The target is the DUF7793 domain-containing protein from Flavobacteriales bacterium, and the binder is an 80-residue minibinder made of helices.

Target sequence: MHATIDIGPATLERVRPDLVVIRFKPGTIADPASFQQSMGARKEHCSDTPHMVMLVAPEDVDFDPSVLGKNHYKDQGAEAFTLGLALVSRNPTLMNILELYYALHPAPFPVSFFREESEALPWVEAQLARRKV

Starting binder: SDRRREEVFKVLRRLKRRDPDQFIRLVKILIRFLEENANDDDDDDDEEDEETRAMLLEALKFFLEYFGFDKDFKEAEKEQ

Predicted complex (target, then binder):
């Protein structure tokens, strides 16, 4: 599947049946609405098969502290179709917030943090390898 | 909940070690946000979400008091 879906603050691309890449656009805000939009799009377009997610945020993505107050993946039932999550950004403030987010809202799937996509890909492949039948 | 609180404290300690100045600015932002939301209107908050916000506020305040960040926090406020 090589179609890219524009979901407003980000684009979504299912690069393989078992891997979805979400790329936040420069200058956007990581807030409750953007989390809900990204998870809703995955539910609508990708929930047929469980998959790994790589979420990529450029350095100039800002955050809204209100994101910390709710468990957004539980609201959308994303736990049912998410195998694991790689968070990729060179923005240290955003990454600090995301570390705190997952401490507050523990995920039932693995979550890991990377500065570069090239560092995240081997981890994604290892997670997929562990889950093969 | 004690496990979740322990994990939150571990993350907060790590963030402080990583960049103390950025950590203090982040703590100021979060406390202000959480106190403003304590006055928030609403009846549509999930009980779990309310508990999560309360735990975070408790952790941030305990961290400041117990680890002696009150001086750094007050100095950061003066510099705005």
């Amino acid at each position: 599947m090589h179609a890219t879906i524009d979901i407003g603050p980000a684009t979504l691309e299912r690069v393989r049946p078992d891997l979805v890449v979400i790329r936040f656009k420069p200058g956007t805000i990581a807030d409750p609405a953007s989390f809900q939009q990204s998870m809703g799009a995955r539910k609508e377009h990708c929930s047929d098969t469980p998959h790994m997610v790589m979420l990529v945020a450029p350095e100039d993505v800002d955050f809204d502290p209100s994101v910390l107050g709710k468990n957004h993946y539980k609201d959308q039932g994303a736990e049912a179709f998410t195998l694991g999550l790689a968070l990729v950004s060179r923005n240290p403030t955003l990454m600090n917030i995301l570390e705190l987010y997952y401490a507050l809202h523990p995920a039932p799937f693995p979550v890991s943090f990377f500065r570069e996509e090239s560092e995240a890909l081997p981890w994604v492949e290892a997670q997929l390898a562990r889950r093969k039948v | 909940s004690d496990r979740r609180r322990e994990e939150v404290f571990k993350v907060l300690r790590r963030l402080k070690r990583r960049d103390p100045d950025q950590f203090i600015r982040l703590v100021k932002i979060l406390i202000r946000f959480l106190e403003e939301n304590a006055n928030d209107d609403d009846d549509d908050d999930d009980e779990e979400d309310e508990e999560t916000r309360a735990m975070l506020l408790e952790a941030l305040k305990f961290f400041l008091e117990y680890f002696g960040f009150d001086k750094d926090f007050k100095e950061a406020e003066k510099e705005q």

Every call on binding below comes from a computed judgement of the interface, and the structures are modelled too; nothing here has been measured.

### Variant 1: F33I

The first mutation is in the binder's helix 2. F33 lies against P65 and S66 of the target, at the start of a target helix.

The outcome of F33I is a predicted loss of binding to the target, so the starting design remains the running best. The model doesn't settle on a reliable placement for I33, so its contacts can't be read. A plausible reason is that isoleucine lacks the flat aromatic ring that sits well against a proline.

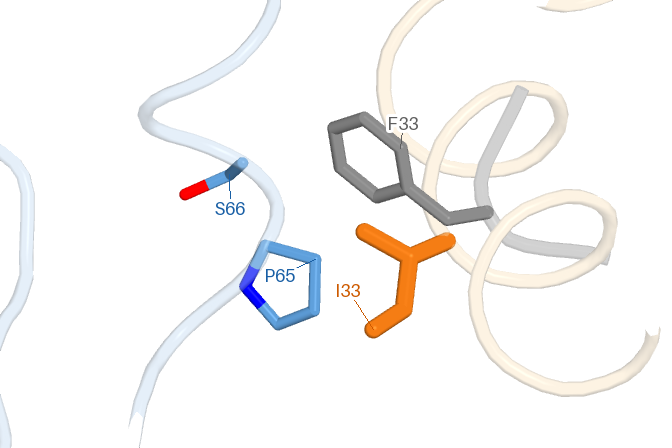
Close-up of F33I beside target residues P65 and S66, with the old side chain in gray, the new one in orange and the target in blue. Each close-up shows one of several predicted models, with close polar atoms joined by dashes; a bond that most other predictions lack is treated as absent in the text.

### Variant 2: L15N

L15 is on the binder's helix 1, where it rests against the target's N96.

Look at L15N next. The predicted call: it reduces binding, and by a wide margin. The starting design stays in place. No dependable contacts can be assigned to N15. Asparagine is polar and gives up leucine's greasy surface, which probably costs more than any new polar contact with N96 returns.

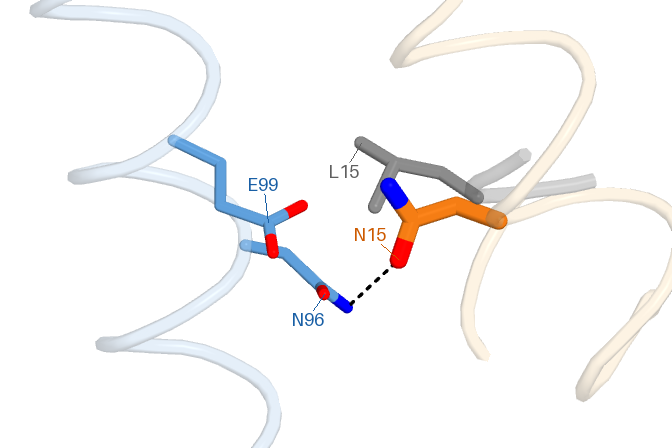
Close-up of L15N with target residues N96 and E99.

### Variant 3: V11A

V11, one helical turn before L15, touches the target's E99, L100 and A103.

Upon V11A, the complex with the target is predicted to form less readily, and the running best is unchanged. The placement of A11 is too uncertain to interpret. Alanine is still nonpolar but smaller, so the likely problem is lost contact area.

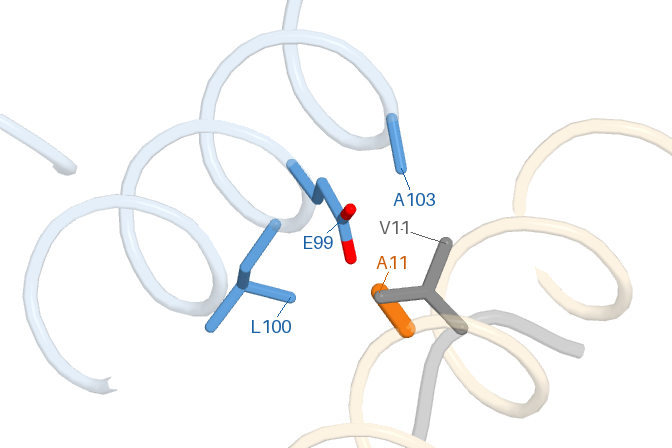
Close-up of V11A with target residues E99, L100 and A103.

### Variant 4: L26F

L26 is on helix 2 of the binder and packs against the target's I97.

So here's the deal with the L26F variant: it is predicted to bind the target about the same, and the starting design is kept. F26 still meets I97 and also reaches the target's N96 and L100. The added contacts bring no predicted benefit, a reminder that a longer contact list is not the same as better binding.

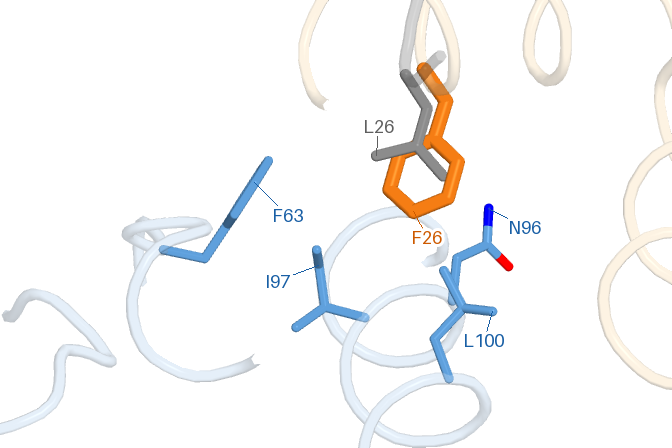
Close-up of L26F with target residues F63, N96, I97 and L100.

### Variant 5: R4K

R4 sits near the start of helix 1. Its side chain H-bonds to the backbone of the target's L104 and also lies against L104 and P106.

The R4K variant's predicted binding to the target parallels the running best, which stays as it was. K4 keeps the H-bond to the L104 backbone but loses the packing. Lysine is also long and positively charged, which may be enough at this position.

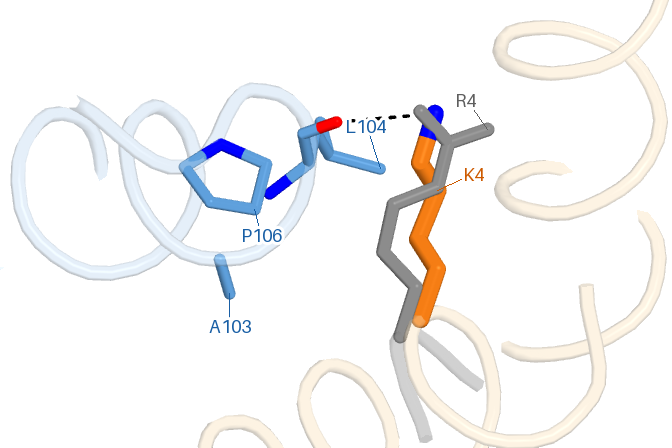
Close-up of R4K with target residues A103, L104 and P106.

### Variant 6: R18E

R18, on helix 1 of the binder, H-bonds to the target's N96 and forms a salt bridge with the target's E99. The mutation reverses its charge.

The outcome of R18E is a predicted loss of binding to the target, and the starting design is still the running best. E18 has no placement firm enough to describe. The likely reason is charge: a glutamate here can't pair with E99 and would tend to repel it.

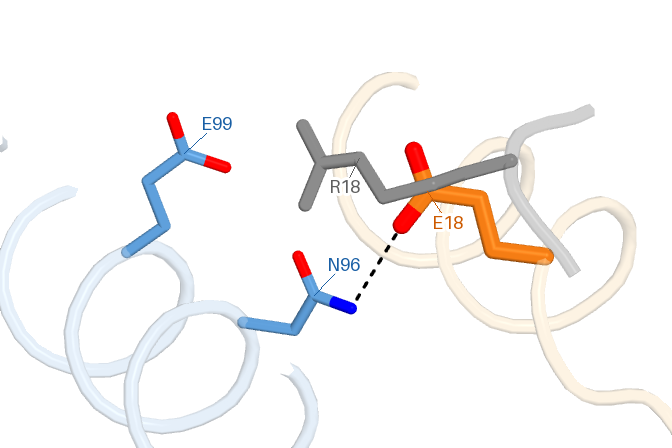
Close-up of R18E with target residues N96 and E99.

### Variant 7: I29L

I29 is on helix 2, at the margin of the interface, with only slight contact to the target's P65.

Now I29L. The predicted call: it does nothing much to binding, and the running best holds. L29 rests more fully on P65. Leucine and isoleucine are the same size and equally greasy, so a small effect is reasonable.

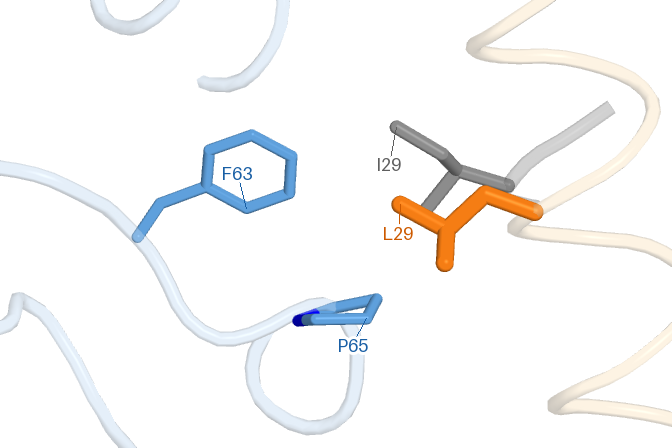
Close-up of I29L with target residues F63 and P65.

### Variant 8: T52E

T52 is on helix 3 of the binder, against the target's L104 and H105.

Upon T52E, the complex with the target is predicted to form far less readily, so the starting design stays. E52 gets no trustworthy position. Glutamate is larger than threonine and charged, and it probably fits poorly beside the greasy L104.

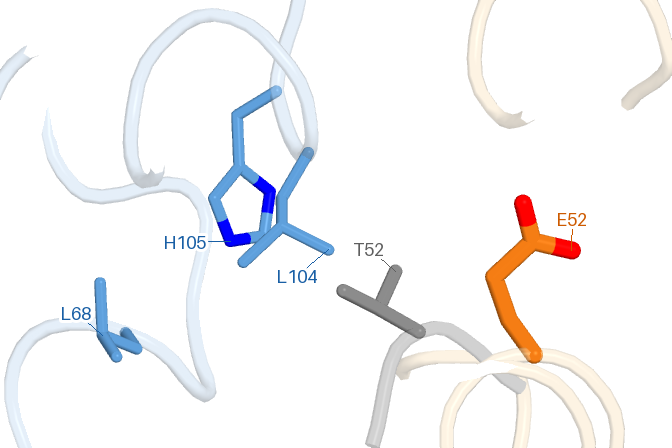
Close-up of T52E, laid onto the earlier design's pose, with target residues L68, L104 and H105.

### Variant 9: F33W

This variant returns to F33, which touches the target's P65 and S66, and puts a different aromatic there.

So here's the deal with the F33W variant: it is predicted to bind the target far better, and it becomes the running best. W33 keeps P65 and S66 and adds the target's L68 and G69. Elsewhere, the binder's L30 loses L68 and R53 loses its contacts with G69, including a backbone H-bond. Tryptophan is a large aromatic with a polar N–H, a mix that may suit a patch where proline and serine sit side by side.

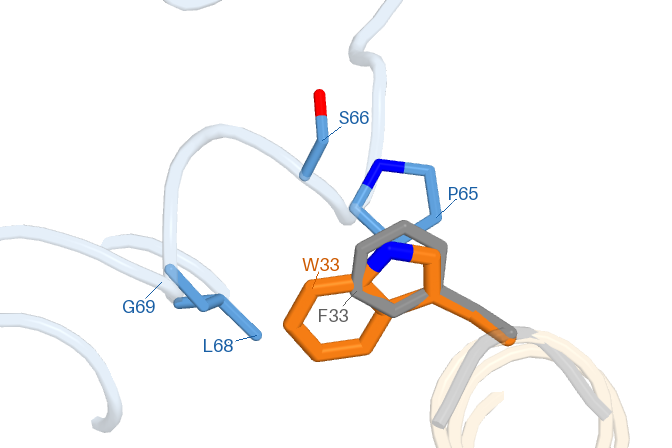
Close-up of F33W with target residues P65, S66, L68 and G69.

### Variant 10: R4V/R14K/R53Y

Three mutations are made on the W33 design. R4 H-bonds to the L104 backbone and packs on L104 and P106; R14 forms a salt bridge with the target's E99; R53, on helix 3, currently has no steady target contact.

The R4V/R14K/R53Y variant's predicted binding underperforms the running best by a wide margin, and the W33 design is kept. V4 touches only L104, K14 keeps the salt bridge, and Y53 gains an H-bond to the backbone of S66 and contact with G69. One possible cause is the polar link lost at position 4, but the trio can't be separated here.

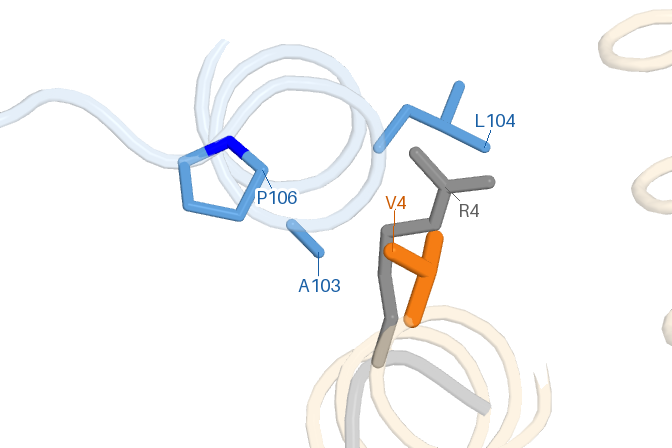
Close-up of R4V from this variant, with target residues A103, L104 and P106.

### Variant 11: V8Q/R18K/T52Y

V8 packs on the target's A103 and L104, R18 engages N96 and E99, and T52 lies against L104 and H105.

The outcome of V8Q/R18K/T52Y is a large predicted loss of binding to the target, leaving the W33 design as the running best. None of the three new side chains has a clear placement. Putting polar glutamine against A103 and L104 may hurt, though the blame can't be assigned to one mutation.

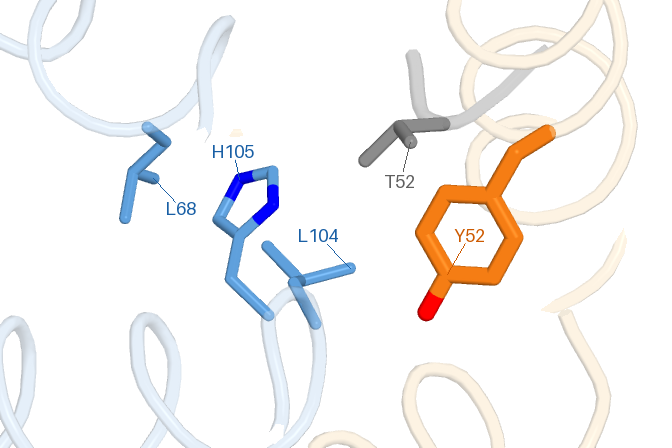
Close-up of T52Y, laid onto the earlier design's pose, with target residues L68, L104 and H105.

### Variant 12: R14A/T52S/L56M

R14 pairs with the target's E99, T52 touches L104 and H105, and L56, on helix 3, packs on L100 and L104.

Consider R14A/T52S/L56M. The predicted call: it reduces binding, strongly. The W33 design stays. The new contacts can't be read with confidence. R14A does remove a positive charge that faced E99, which may contribute, but the other two mutations are not ruled out.

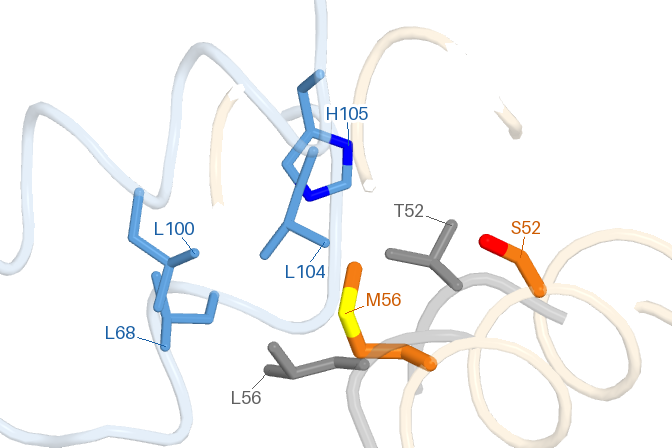
Close-up of T52S and L56M, laid onto the earlier design's pose, with target residues L68, L100, L104 and H105.

### Variant 13: R18N/D49V/L56K

R18 holds the target's N96 and E99, D49 on helix 3 touches G69, and L56 packs on L100 and L104.

Upon R18N/D49V/L56K, the complex with the target is predicted to form far less readily, and the running best is unchanged. Again, no new side chain is placed reliably. A lysine facing two leucines is a likely burden, but the losses at 18 and 49 arrive with it.

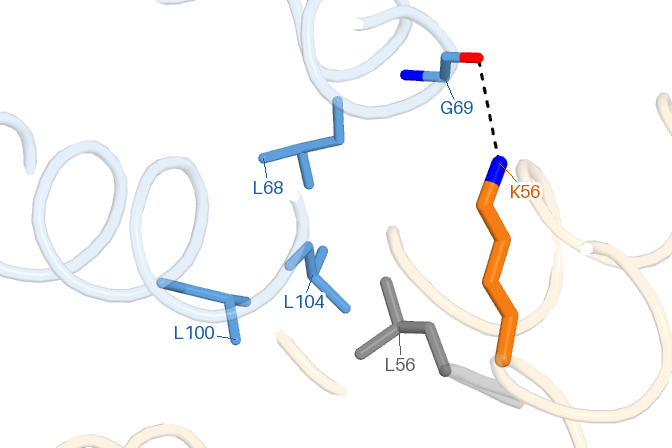
Close-up of L56K with target residues L68, G69, L100 and L104.

### Variant 14: R18E

This mutation was tried on the starting design; now it is made alongside W33. R18 still H-bonds to N96 and pairs with E99.

So here's the deal with the R18E variant: it is predicted to bind the target much worse, and the W33 design is kept. This time E18 can be placed, and it H-bonds to N96, but the salt bridge is gone. Negative charge facing E99 remains the simplest explanation.

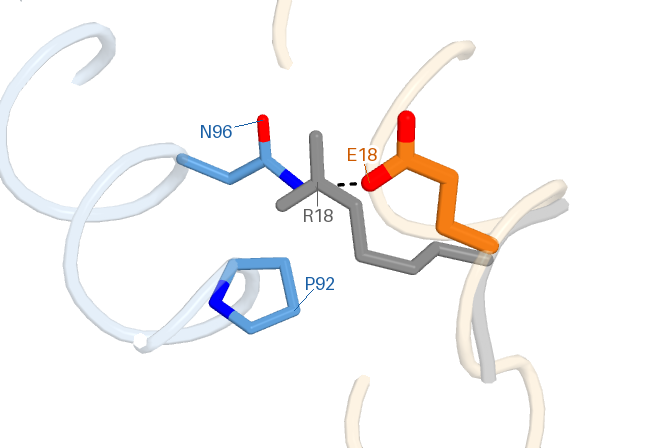
Close-up of R18E, with the old binder laid onto the new pose, and target residues P92 and N96.

### Variant 15: W33Y

W33 touches the target's P65, S66, L68 and G69. Tyrosine is a smaller aromatic that also has a polar group.

The W33Y variant's predicted binding to the target parallels the running best, so W33 stays. Y33 keeps P65 and S66 but not L68 or G69, while the binder's L30 picks up L100. Contact with L68 and G69 therefore seems dispensable; an aromatic ring with a polar group may be what matters.

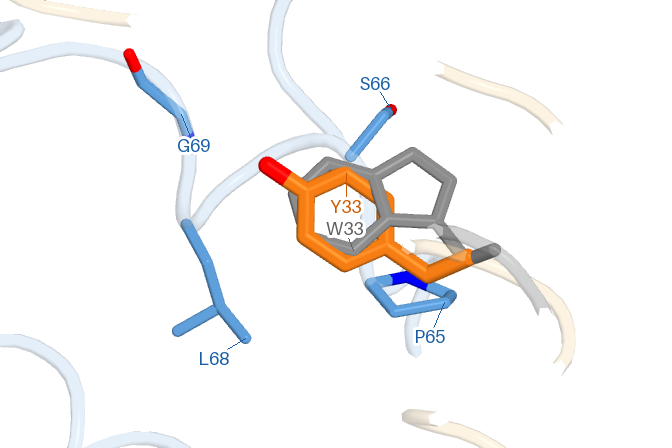
Close-up of W33Y with target residues P65, S66, L68 and G69.

### Variant 16: E35V

E35 is on helix 2 but has no steady contact with the target.

The outcome of E35V is a predicted gain in binding to the target, and the design with W33 and V35 becomes the running best. V35 doesn't touch the target either; the one listed change is that the binder's L30 now meets L100. The contacts don't really explain this gain.

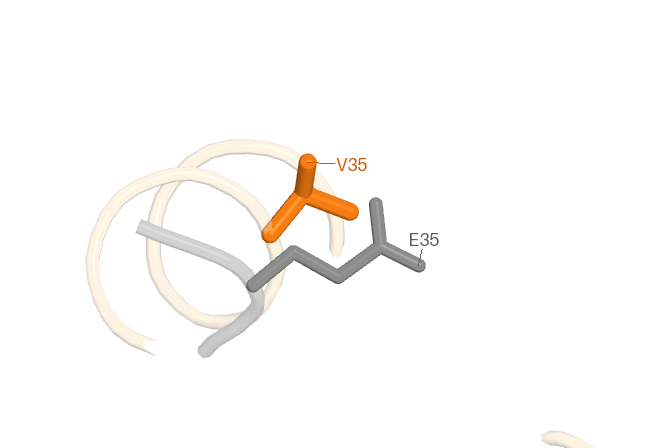
Close-up of E35V, where no target residue is close enough to be drawn.

### Variant 17: R14K

R14 forms a salt bridge with the target's E99. Here R14K is tested alone.

On to R14K. The predicted call: it does nothing much to binding, and the running best stays. K14 keeps the salt bridge, so a positive charge is probably what counts. It also makes R14K an unlikely culprit in the earlier trio with R4V and R53Y.

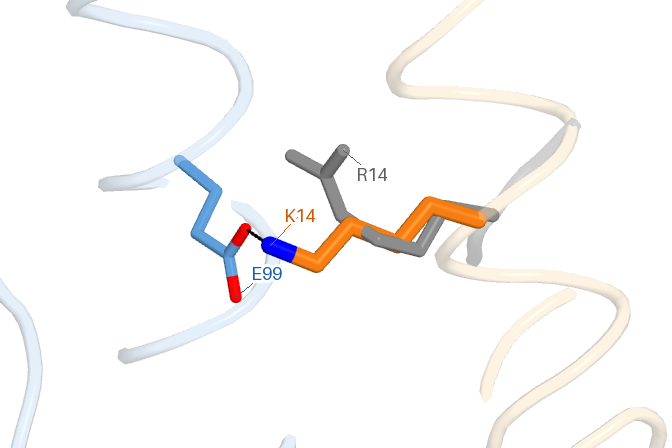
Close-up of R14K with target residue E99.

### Variant 18: L15F/R18E/E48D

L15 rests on N96, and R18 binds N96 and E99. E48, on helix 3, touches the target's K70 and N71 and H-bonds to the N71 backbone.

Upon L15F/R18E/E48D, the complex with the target is predicted to form less readily, and the running best holds. F15 still packs on N96, E18 only grazes it, and D48 is left with slight contact to K74. R18E lost both times it was tested alone, so its charge is a likely contributor; the other two can't be judged.

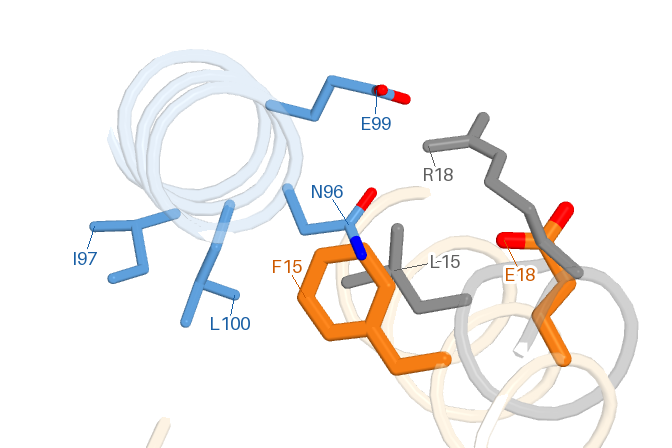
Close-up of L15F and R18E with target residues N96, I97, E99 and L100.

### Variant 19: L15F/L30V/T52A

L15 packs on N96, L30 on L100, and T52 on G69, L104 and H105.

So here's the deal with the L15F/L30V/T52A variant: it is predicted to bind the target better, and it becomes the running best. F15 stays on N96, V30 moves to L68, and A52 makes only light contact with L104 and H105. The whole pose shifts: the binder's E7 gains A103, while V11 and L12 gain L100. W33 loses L68, and Q22 loses its H-bond to T93. The smaller side chains at 30 and 52 may allow the shift, but the credit belongs to the trio.

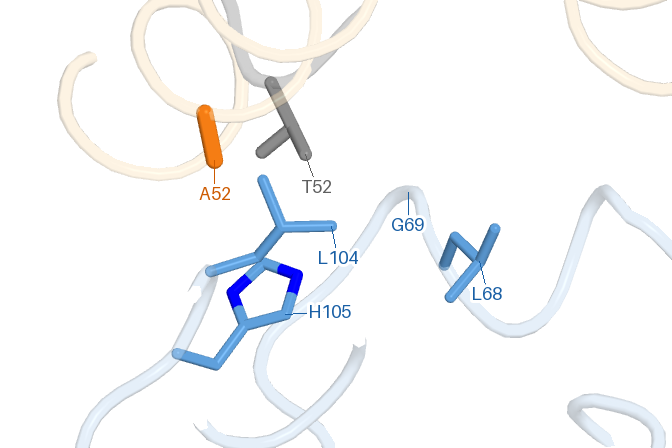
Close-up of T52A with target residues L68, G69, L104 and H105.

### The final design

The last variant is the overall best, predicted to bind far better than the starting design. It carries L15F, L30V, F33W, E35V and T52A.

Final binder: SDRRREEVFKVLRRFKRRDPDQFIRLVKIVIRWLVENANDDDDDDDEEDEEARAMLLEALKFFLEYFGFDKDFKEAEKEQ

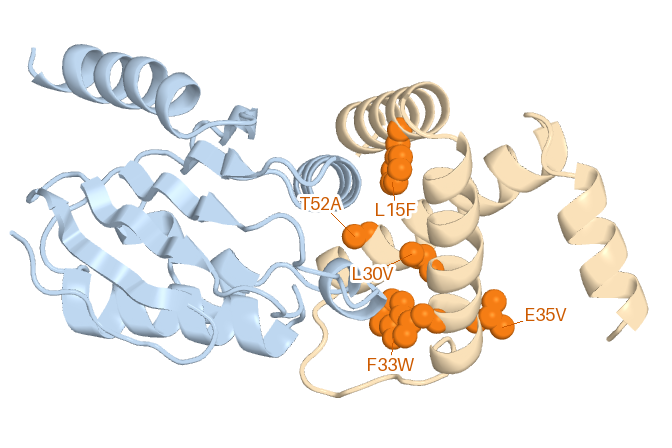
The whole final complex, with the target in pale blue, the binder in pale orange and the side chains that differ from the start as orange spheres.

### What this target wants from a binder

The predictions favor a greasy stripe on helix 1, facing the target's N96, L100, A103 and L104. V11 should keep its bulk, since alanine lost. Position 15 should stay nonpolar: asparagine lost heavily, while phenylalanine appeared in one losing trio and one winning trio. V8 and L56 also look best left greasy, though their replacements were only tested in groups.

Beside that stripe, E99 calls for positive charge. At 14, arginine and lysine are predicted to be equivalent. At 18, keep arginine and avoid glutamate; lysine and asparagine appeared only in losing groups. At 4, lysine does as well as arginine.

On helix 2, position 33 wants an aromatic against P65 and S66. Tryptophan and tyrosine come out level, tryptophan is well ahead of phenylalanine, and isoleucine falls behind phenylalanine. Positions 26 and 29 accept a different greasy residue without real change.

On helix 3, avoid glutamate at 52. Alanine there was part of a winning trio, but serine was part of a losing one, so small size alone is no guarantee. The acids at 48 and 49 sit near the target's K70 and K74 and are sensible to keep, though no mutation tested either alone.

Finally, E35V shows that a position without target contact can still matter to the prediction.